# Side-chain changes in an antibody Fv designed against ThiS

A tyrosine just ahead of the C-terminal glycines was the most distinctive residue of the site on ThiS, a thiamine biosynthesis protein from a Candidatus Rokubacteria bacterium. All structures and effects on binding described here were computed by a predictive model, not measured in a laboratory.

Target sequence: MRIKVNSREHEFPPGSSLARVVELVRETHKNDPVTRALIERTGFDHLTFIYNSRIVRPHEYESIELEDGDEIRWMRPYAGG

Starting Fv: VH: QVQLKQSGPGLVQPSQSLSITCTVSGFSLTDYSVHWVRQSPGKGLEWLGVILYFGIPFYNTPFTSRLSINKDNSKSQVFFKMNSLQSNDTAIYYCAREGPFLDGGLDYWGQGTLVTVSA VL: DILLTQSPVILSVSPGERVSFSCRASQSIEDFLHWYQQRTNGSPRLLIKYADTLASGIPSRFSGSGSGTDFTLSINSVESEDIADYYCQQDFSSPPTFGAGTKLELK

Numbering runs sequentially along each chain, without an antibody scheme. In the starting model, the heavy chain surrounded target Tyr78 and the adjoining tail, while the light chain met target Asn6 to Arg8, Asp32 and Arg73 to Arg76. Each variant was compared with the parent sequence, meaning the best design at that point.

## Light-chain Asp31Ser

In CDR-L1, Asp31 lay against target Asn6, hydrogen-bonded to Ser7 and formed a salt bridge with Arg73. Serine reduced predicted binding and was not kept. The variant could not be placed reliably on the target, but a shorter, neutral side chain presumably forfeited the charge pairing.

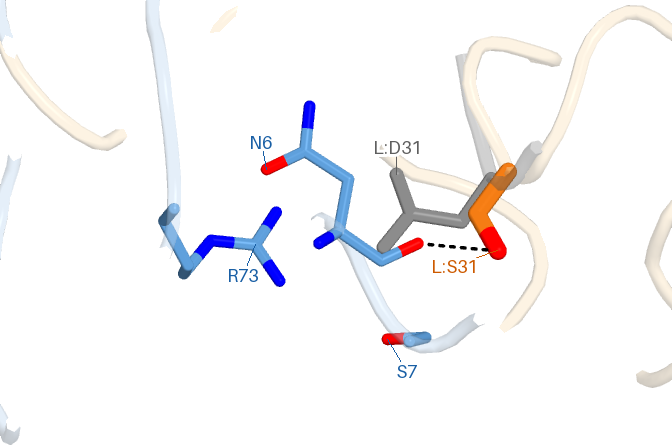
Light-chain Asp31Ser, with the old side chain in gray, the new one in orange, and target Asn6, Ser7 and Arg73 in blue. Only one of the repeated predictions is pictured each time, with dashes for its possible hydrogen bonds; the text goes by what most predictions agree on, which may be fewer bonds.

## Heavy-chain Tyr53Ile

Tyr53 of CDR-H2 rested on target Ala79 and Gly80. Isoleucine was predicted to be strongly deleterious, and the tyrosine stayed. No dependable binding geometry emerged. A flat ring may lie along this exposed backbone more readily than a branched side chain.

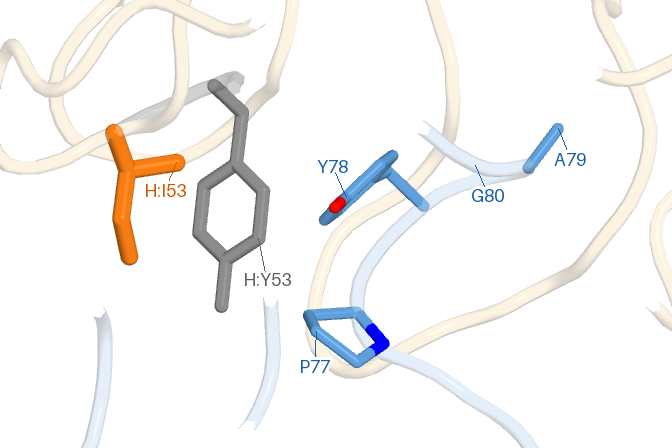
Heavy-chain Tyr53Ile beside target Pro77 to Gly80.

## Light-chain Ser94Tyr

Ser94 of CDR-L3 hydrogen-bonded to target Asp32 and Arg76 and touched Val34. Tyrosine was expected to reduce affinity, so the parent sequence stood. The modelled complex was too uncertain to interpret, although a large ring probably could not fit where the serine had made its short-range polar contacts.

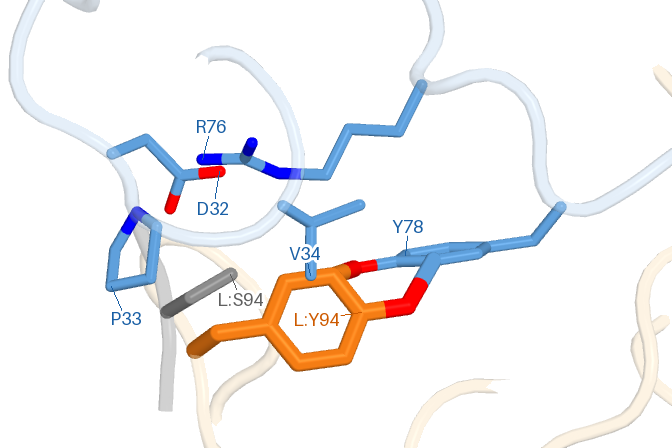
Light-chain Ser94Tyr near target Asp32, Val34 and Arg76.

## Light-chain Glu30Asp

Glu30 of CDR-L1 lay against target Arg8 and hydrogen-bonded to Trp74. Predicted binding improved with aspartate, and the change was carried forward. The new residue gave up the bond to target Trp74 but formed a salt bridge with Arg8. Removing a methylene group apparently placed the carboxylate better for meeting the arginine.

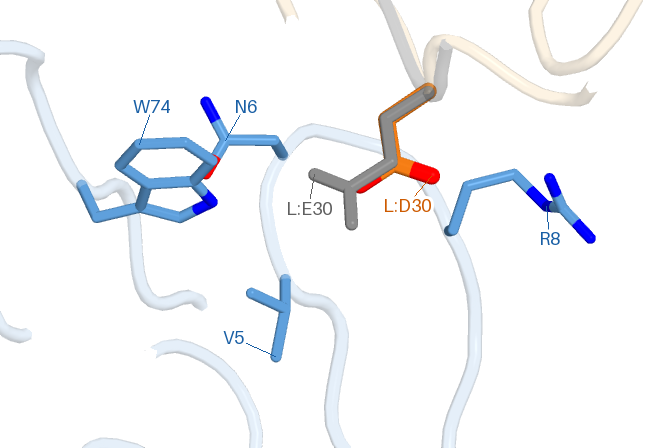
Light-chain Glu30Asp with target Val5, Asn6, Arg8 and Trp74.

## Heavy-chain Pro100Ala

Pro100 of CDR-H3 only grazed target Ala79. Alanine was predicted to be beneficial and entered the parent sequence. Its marginal contacts with target Ala79 and Gly80 did not explain the gain. Release from the backbone constraint of proline may have let the loop settle more comfortably.

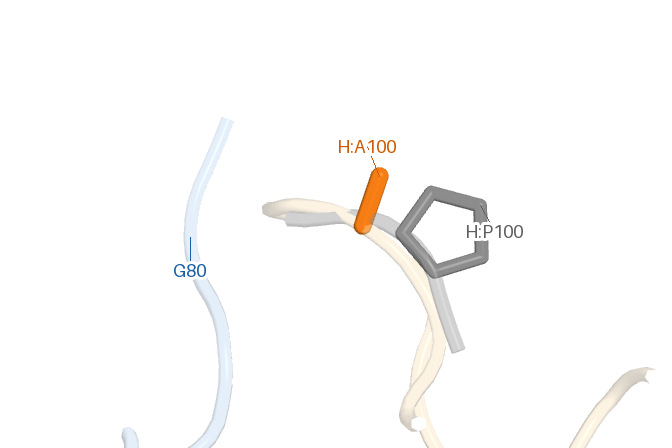
Heavy-chain Pro100Ala near target Gly80.

## Heavy-chain Phe101Ile

The neighboring CDR-H3 residue, Phe101, covered target Thr48 and Ile55. Isoleucine was expected to enhance affinity and was adopted. It preserved those contacts and also reached target Ala79, suggesting that an aliphatic side chain fitted between the body of ThiS and its tail better than a rigid ring.

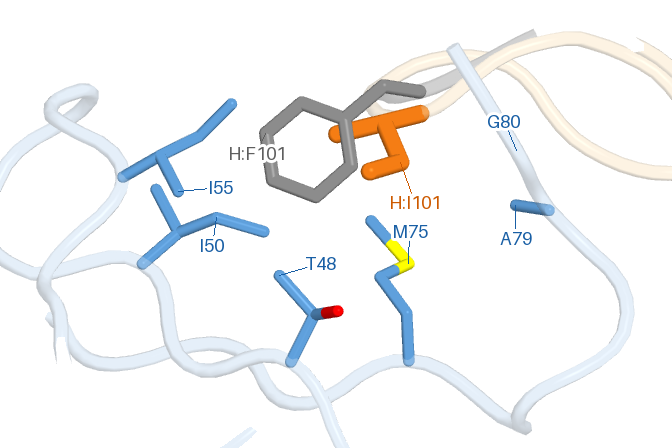
Heavy-chain Phe101Ile among target Thr48, Ile50, Ile55, Met75 and Ala79.

## Heavy-chain Ser33His

Ser33 of CDR-H1 sat against target Tyr78 and hydrogen-bonded to its backbone. Histidine was predicted to be severely damaging and was discarded. The model gave no reliable arrangement of the complex. So close to the target backbone, an imidazole ring probably lacked room and could not reproduce the serine's bond.

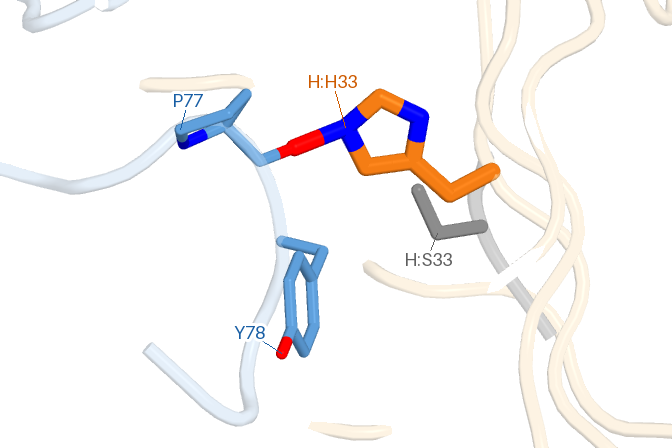
Heavy-chain Ser33His beside target Pro77 and Tyr78.

## Light-chain Ser94Arg

In the parent sequence, light-chain Ser94 still hydrogen-bonded to target Asp32 and Arg76. With arginine, predicted binding was greatly reduced, and serine was retained. No trustworthy contacts could be assigned. Although arginine could in principle pair with target Asp32, its bulk may have been as awkward as that of tyrosine, with added repulsion from target Arg76.

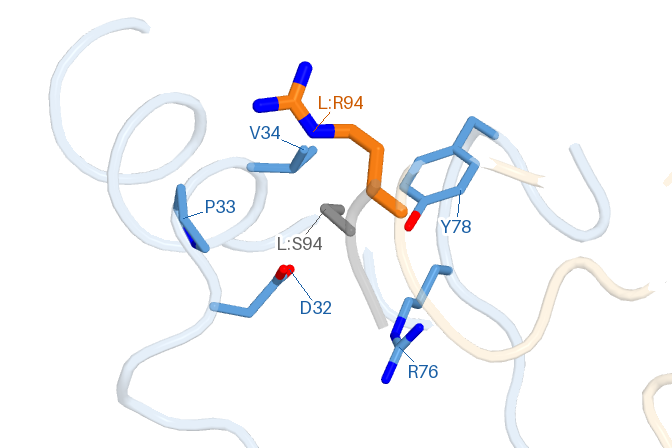
Light-chain Ser94Arg with target Asp32, Val34, Arg76 and Tyr78.

## Heavy-chain Ser33Val

This change removed the hydroxyl of heavy-chain Ser33, which bonded to the backbone of target Tyr78. Valine was predicted to be deleterious and was not adopted. It still touched target Tyr78, but without the hydrogen bond. Elsewhere, heavy-chain Ile101 gained contact with target Met75, and heavy-chain Tyr53 lost target Ala79. Together with the histidine variant, this suggested a need for both small size and a hydroxyl.

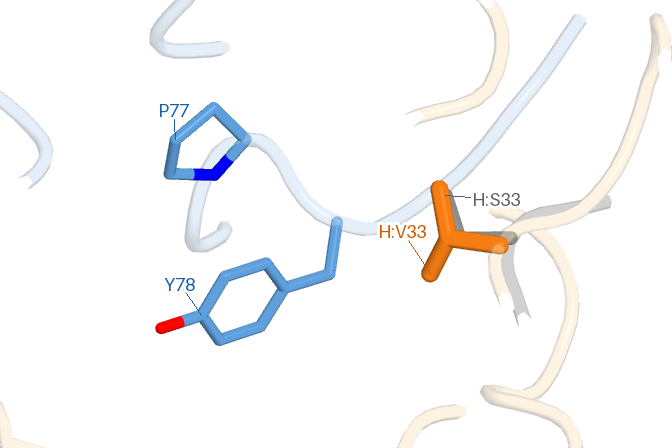
Heavy-chain Ser33Val next to target Pro77 and Tyr78.

## Light-chain Tyr50Phe

Tyr50 of CDR-L2 leaned on target Arg73 and Met75. Phenylalanine left predicted binding essentially unchanged, and the parent sequence kept tyrosine. The new ring met the same residues, implying that the hydroxyl contributed little.

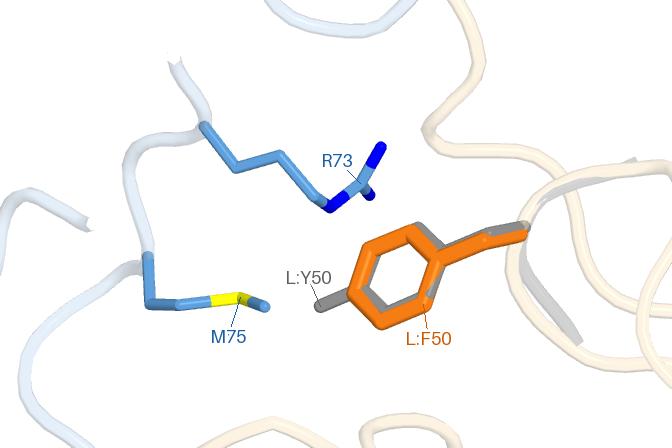
Light-chain Tyr50Phe with target Arg73 and Met75.

## Heavy-chain Tyr53His

Heavy-chain Tyr53, lying over target Ala79 and Gly80, was exchanged for a smaller ring. The change was predicted to be neutral and was not carried forward. Histidine retained target Gly80 but not Ala79, while light-chain Asp31 gained a hydrogen bond to target Asn6. Given the isoleucine result, planarity seemed to matter more than the identity of the ring.

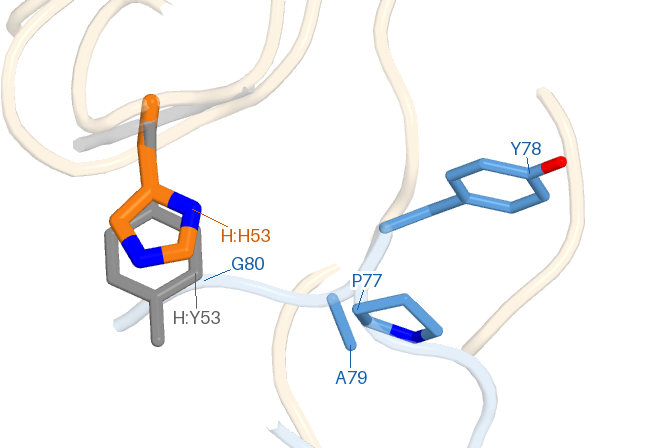
Heavy-chain Tyr53His alongside target Pro77 to Gly80.

## Light-chain Phe32Trp

Phe32 of CDR-L1 contacted target Asn6 and Trp74. Tryptophan was expected to reduce affinity sharply and was rejected. It kept those partners and added target Met75, and heavy-chain Phe54 reached target Pro77, so the contacts did not account for the loss. The larger indole may have strained the surrounding packing.

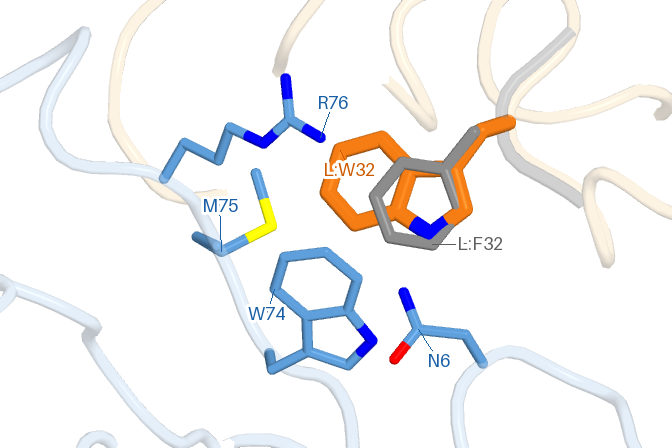
Light-chain Phe32Trp among target Asn6, Trp74, Met75 and Arg76.

## Heavy-chain Ile101Leu

Heavy-chain Ile101 nestled against target Thr48, Ile55 and Ala79. Leucine was predicted to be tolerated without benefit, so isoleucine remained. The isomer held the same contacts and extended to target Met75. This patch appeared to accept aliphatic side chains with either branching pattern.

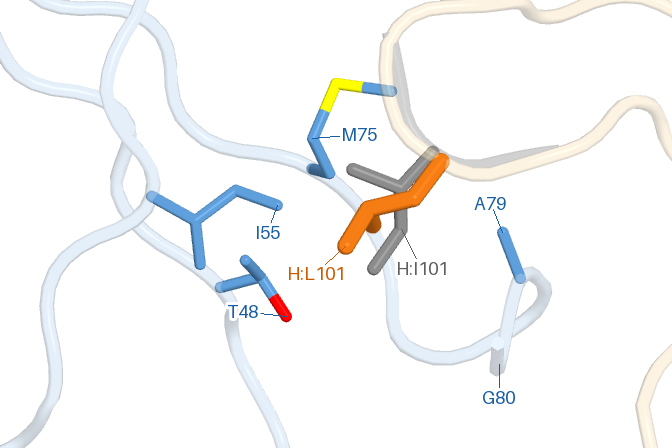
Heavy-chain Ile101Leu with target Thr48, Ile55, Met75 and Ala79.

## Light-chain Asp30Glu

Light-chain Asp30, which formed a salt bridge with target Arg8, was returned to glutamate. Predicted binding was reduced, and aspartate stayed. Glutamate merely brushed target Asn6 and Trp74, and light-chain Ser28 lost its hydrogen bond to target Arg8. Because the charge was the same, side-chain length was again the likely cause.

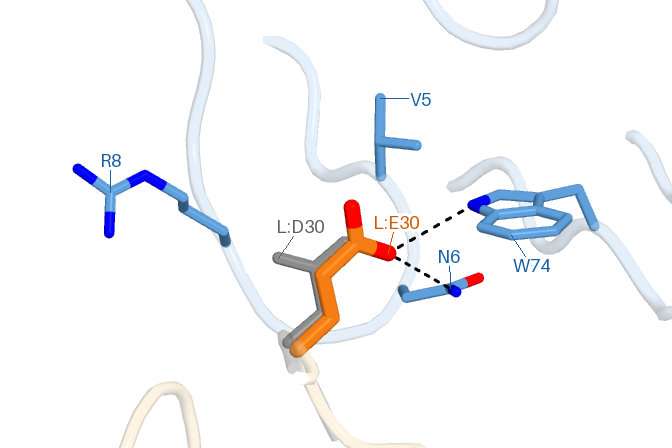
Light-chain Asp30Glu near target Val5, Asn6, Arg8 and Trp74.

## Light-chain Asp31Leu

Light-chain Asp31 touched target Asn6, hydrogen-bonded to Ser7 and paired with Arg73. Leucine, similar in shape but nonpolar, was predicted to be highly damaging and was dropped. It retained only target Asn6. Contacts also disappeared between light-chain Asp30 and target Arg8, light-chain Tyr50 and target Arg73, and heavy-chain Ile101 and target Ile55. As serine had also fared poorly, the carboxylate probably helped to seat the wider interface.

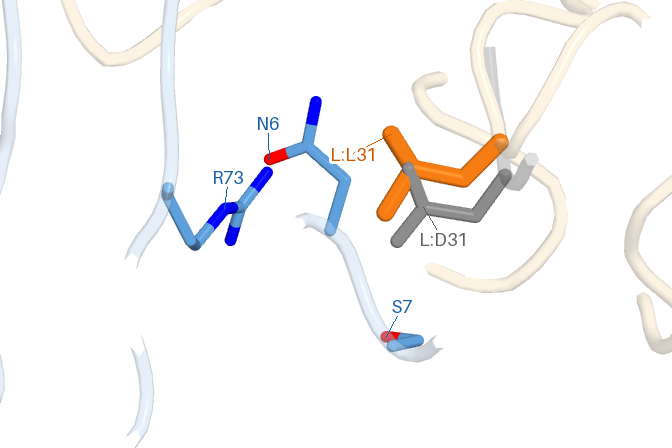
Light-chain Asp31Leu beside target Asn6, Ser7 and Arg73.

## Heavy-chain Glu98Phe

Glu98 of CDR-H3 lay against target Tyr78, with no salt bridge to the target. Phenylalanine was predicted to be advantageous and was kept. It contacted target Tyr78 and Ala79, while heavy-chain Leu52 and Phe54 gained target Pro77. Light-chain Ser28 and Ser94 lost hydrogen bonds to target Arg8 and Arg76, respectively, and light-chain Tyr50 left target Met75. Replacing a charge beside the target tyrosine with a nonpolar ring plausibly outweighed these losses.

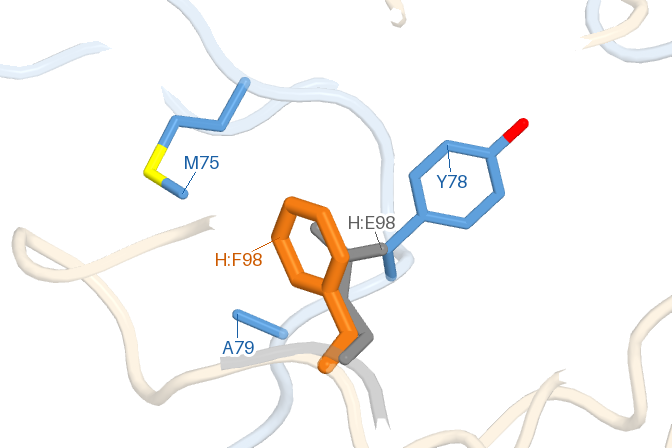
Heavy-chain Glu98Phe with target Met75, Tyr78 and Ala79.

## Heavy-chain Glu98Phe/Pro100Ala/Phe101Ile with light-chain Glu30Asp

The best design combined these changes. Its predicted binding was greatly improved over the starting Fv, and its interface was modelled with confidence.

Final Fv: VH: QVQLKQSGPGLVQPSQSLSITCTVSGFSLTDYSVHWVRQSPGKGLEWLGVILYFGIPFYNTPFTSRLSINKDNSKSQVFFKMNSLQSNDTAIYYCARFGAILDGGLDYWGQGTLVTVSA VL: DILLTQSPVILSVSPGERVSFSCRASQSIDDFLHWYQQRTNGSPRLLIKYADTLASGIPSRFSGSGSGTDFTLSINSVESEDIADYYCQQDFSSPPTFGAGTKLELK

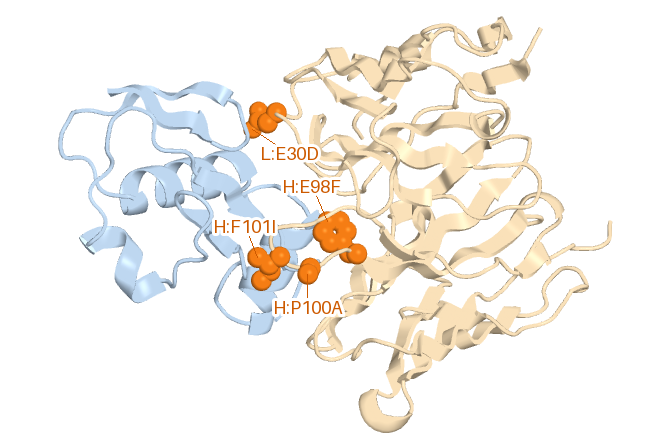
The whole final complex, with the target in pale blue, the binder in pale orange and side chains that differ from the start as orange spheres.

The predictions favored a heavy chain that enclosed target Tyr78 and its tail with largely nonpolar side chains while hydrogen-bonding to the backbone. In that chain, this meant a small hydroxyl-bearing residue at position 33, a flat ring at 53, phenylalanine over glutamate at 98, alanine over proline at 100, and isoleucine or leucine at 101. Heavy-chain Leu52, Phe54 and Phe58 covered the helix around target Leu38, but were never varied.

In the light chain, the predictions favored short acidic residues at positions 30 and 31, facing target Arg8 and Arg73, although only the salt bridge to Arg73 persisted in the final model. They also favored phenylalanine at light-chain position 32 and serine at 94, with either tyrosine or phenylalanine at 50. The changes they most clearly disfavored were added bulk at heavy-chain position 33 or light-chain positions 32 and 94, a branched residue in place of the ring at heavy-chain position 53, and removal of the carboxylate at light-chain position 31.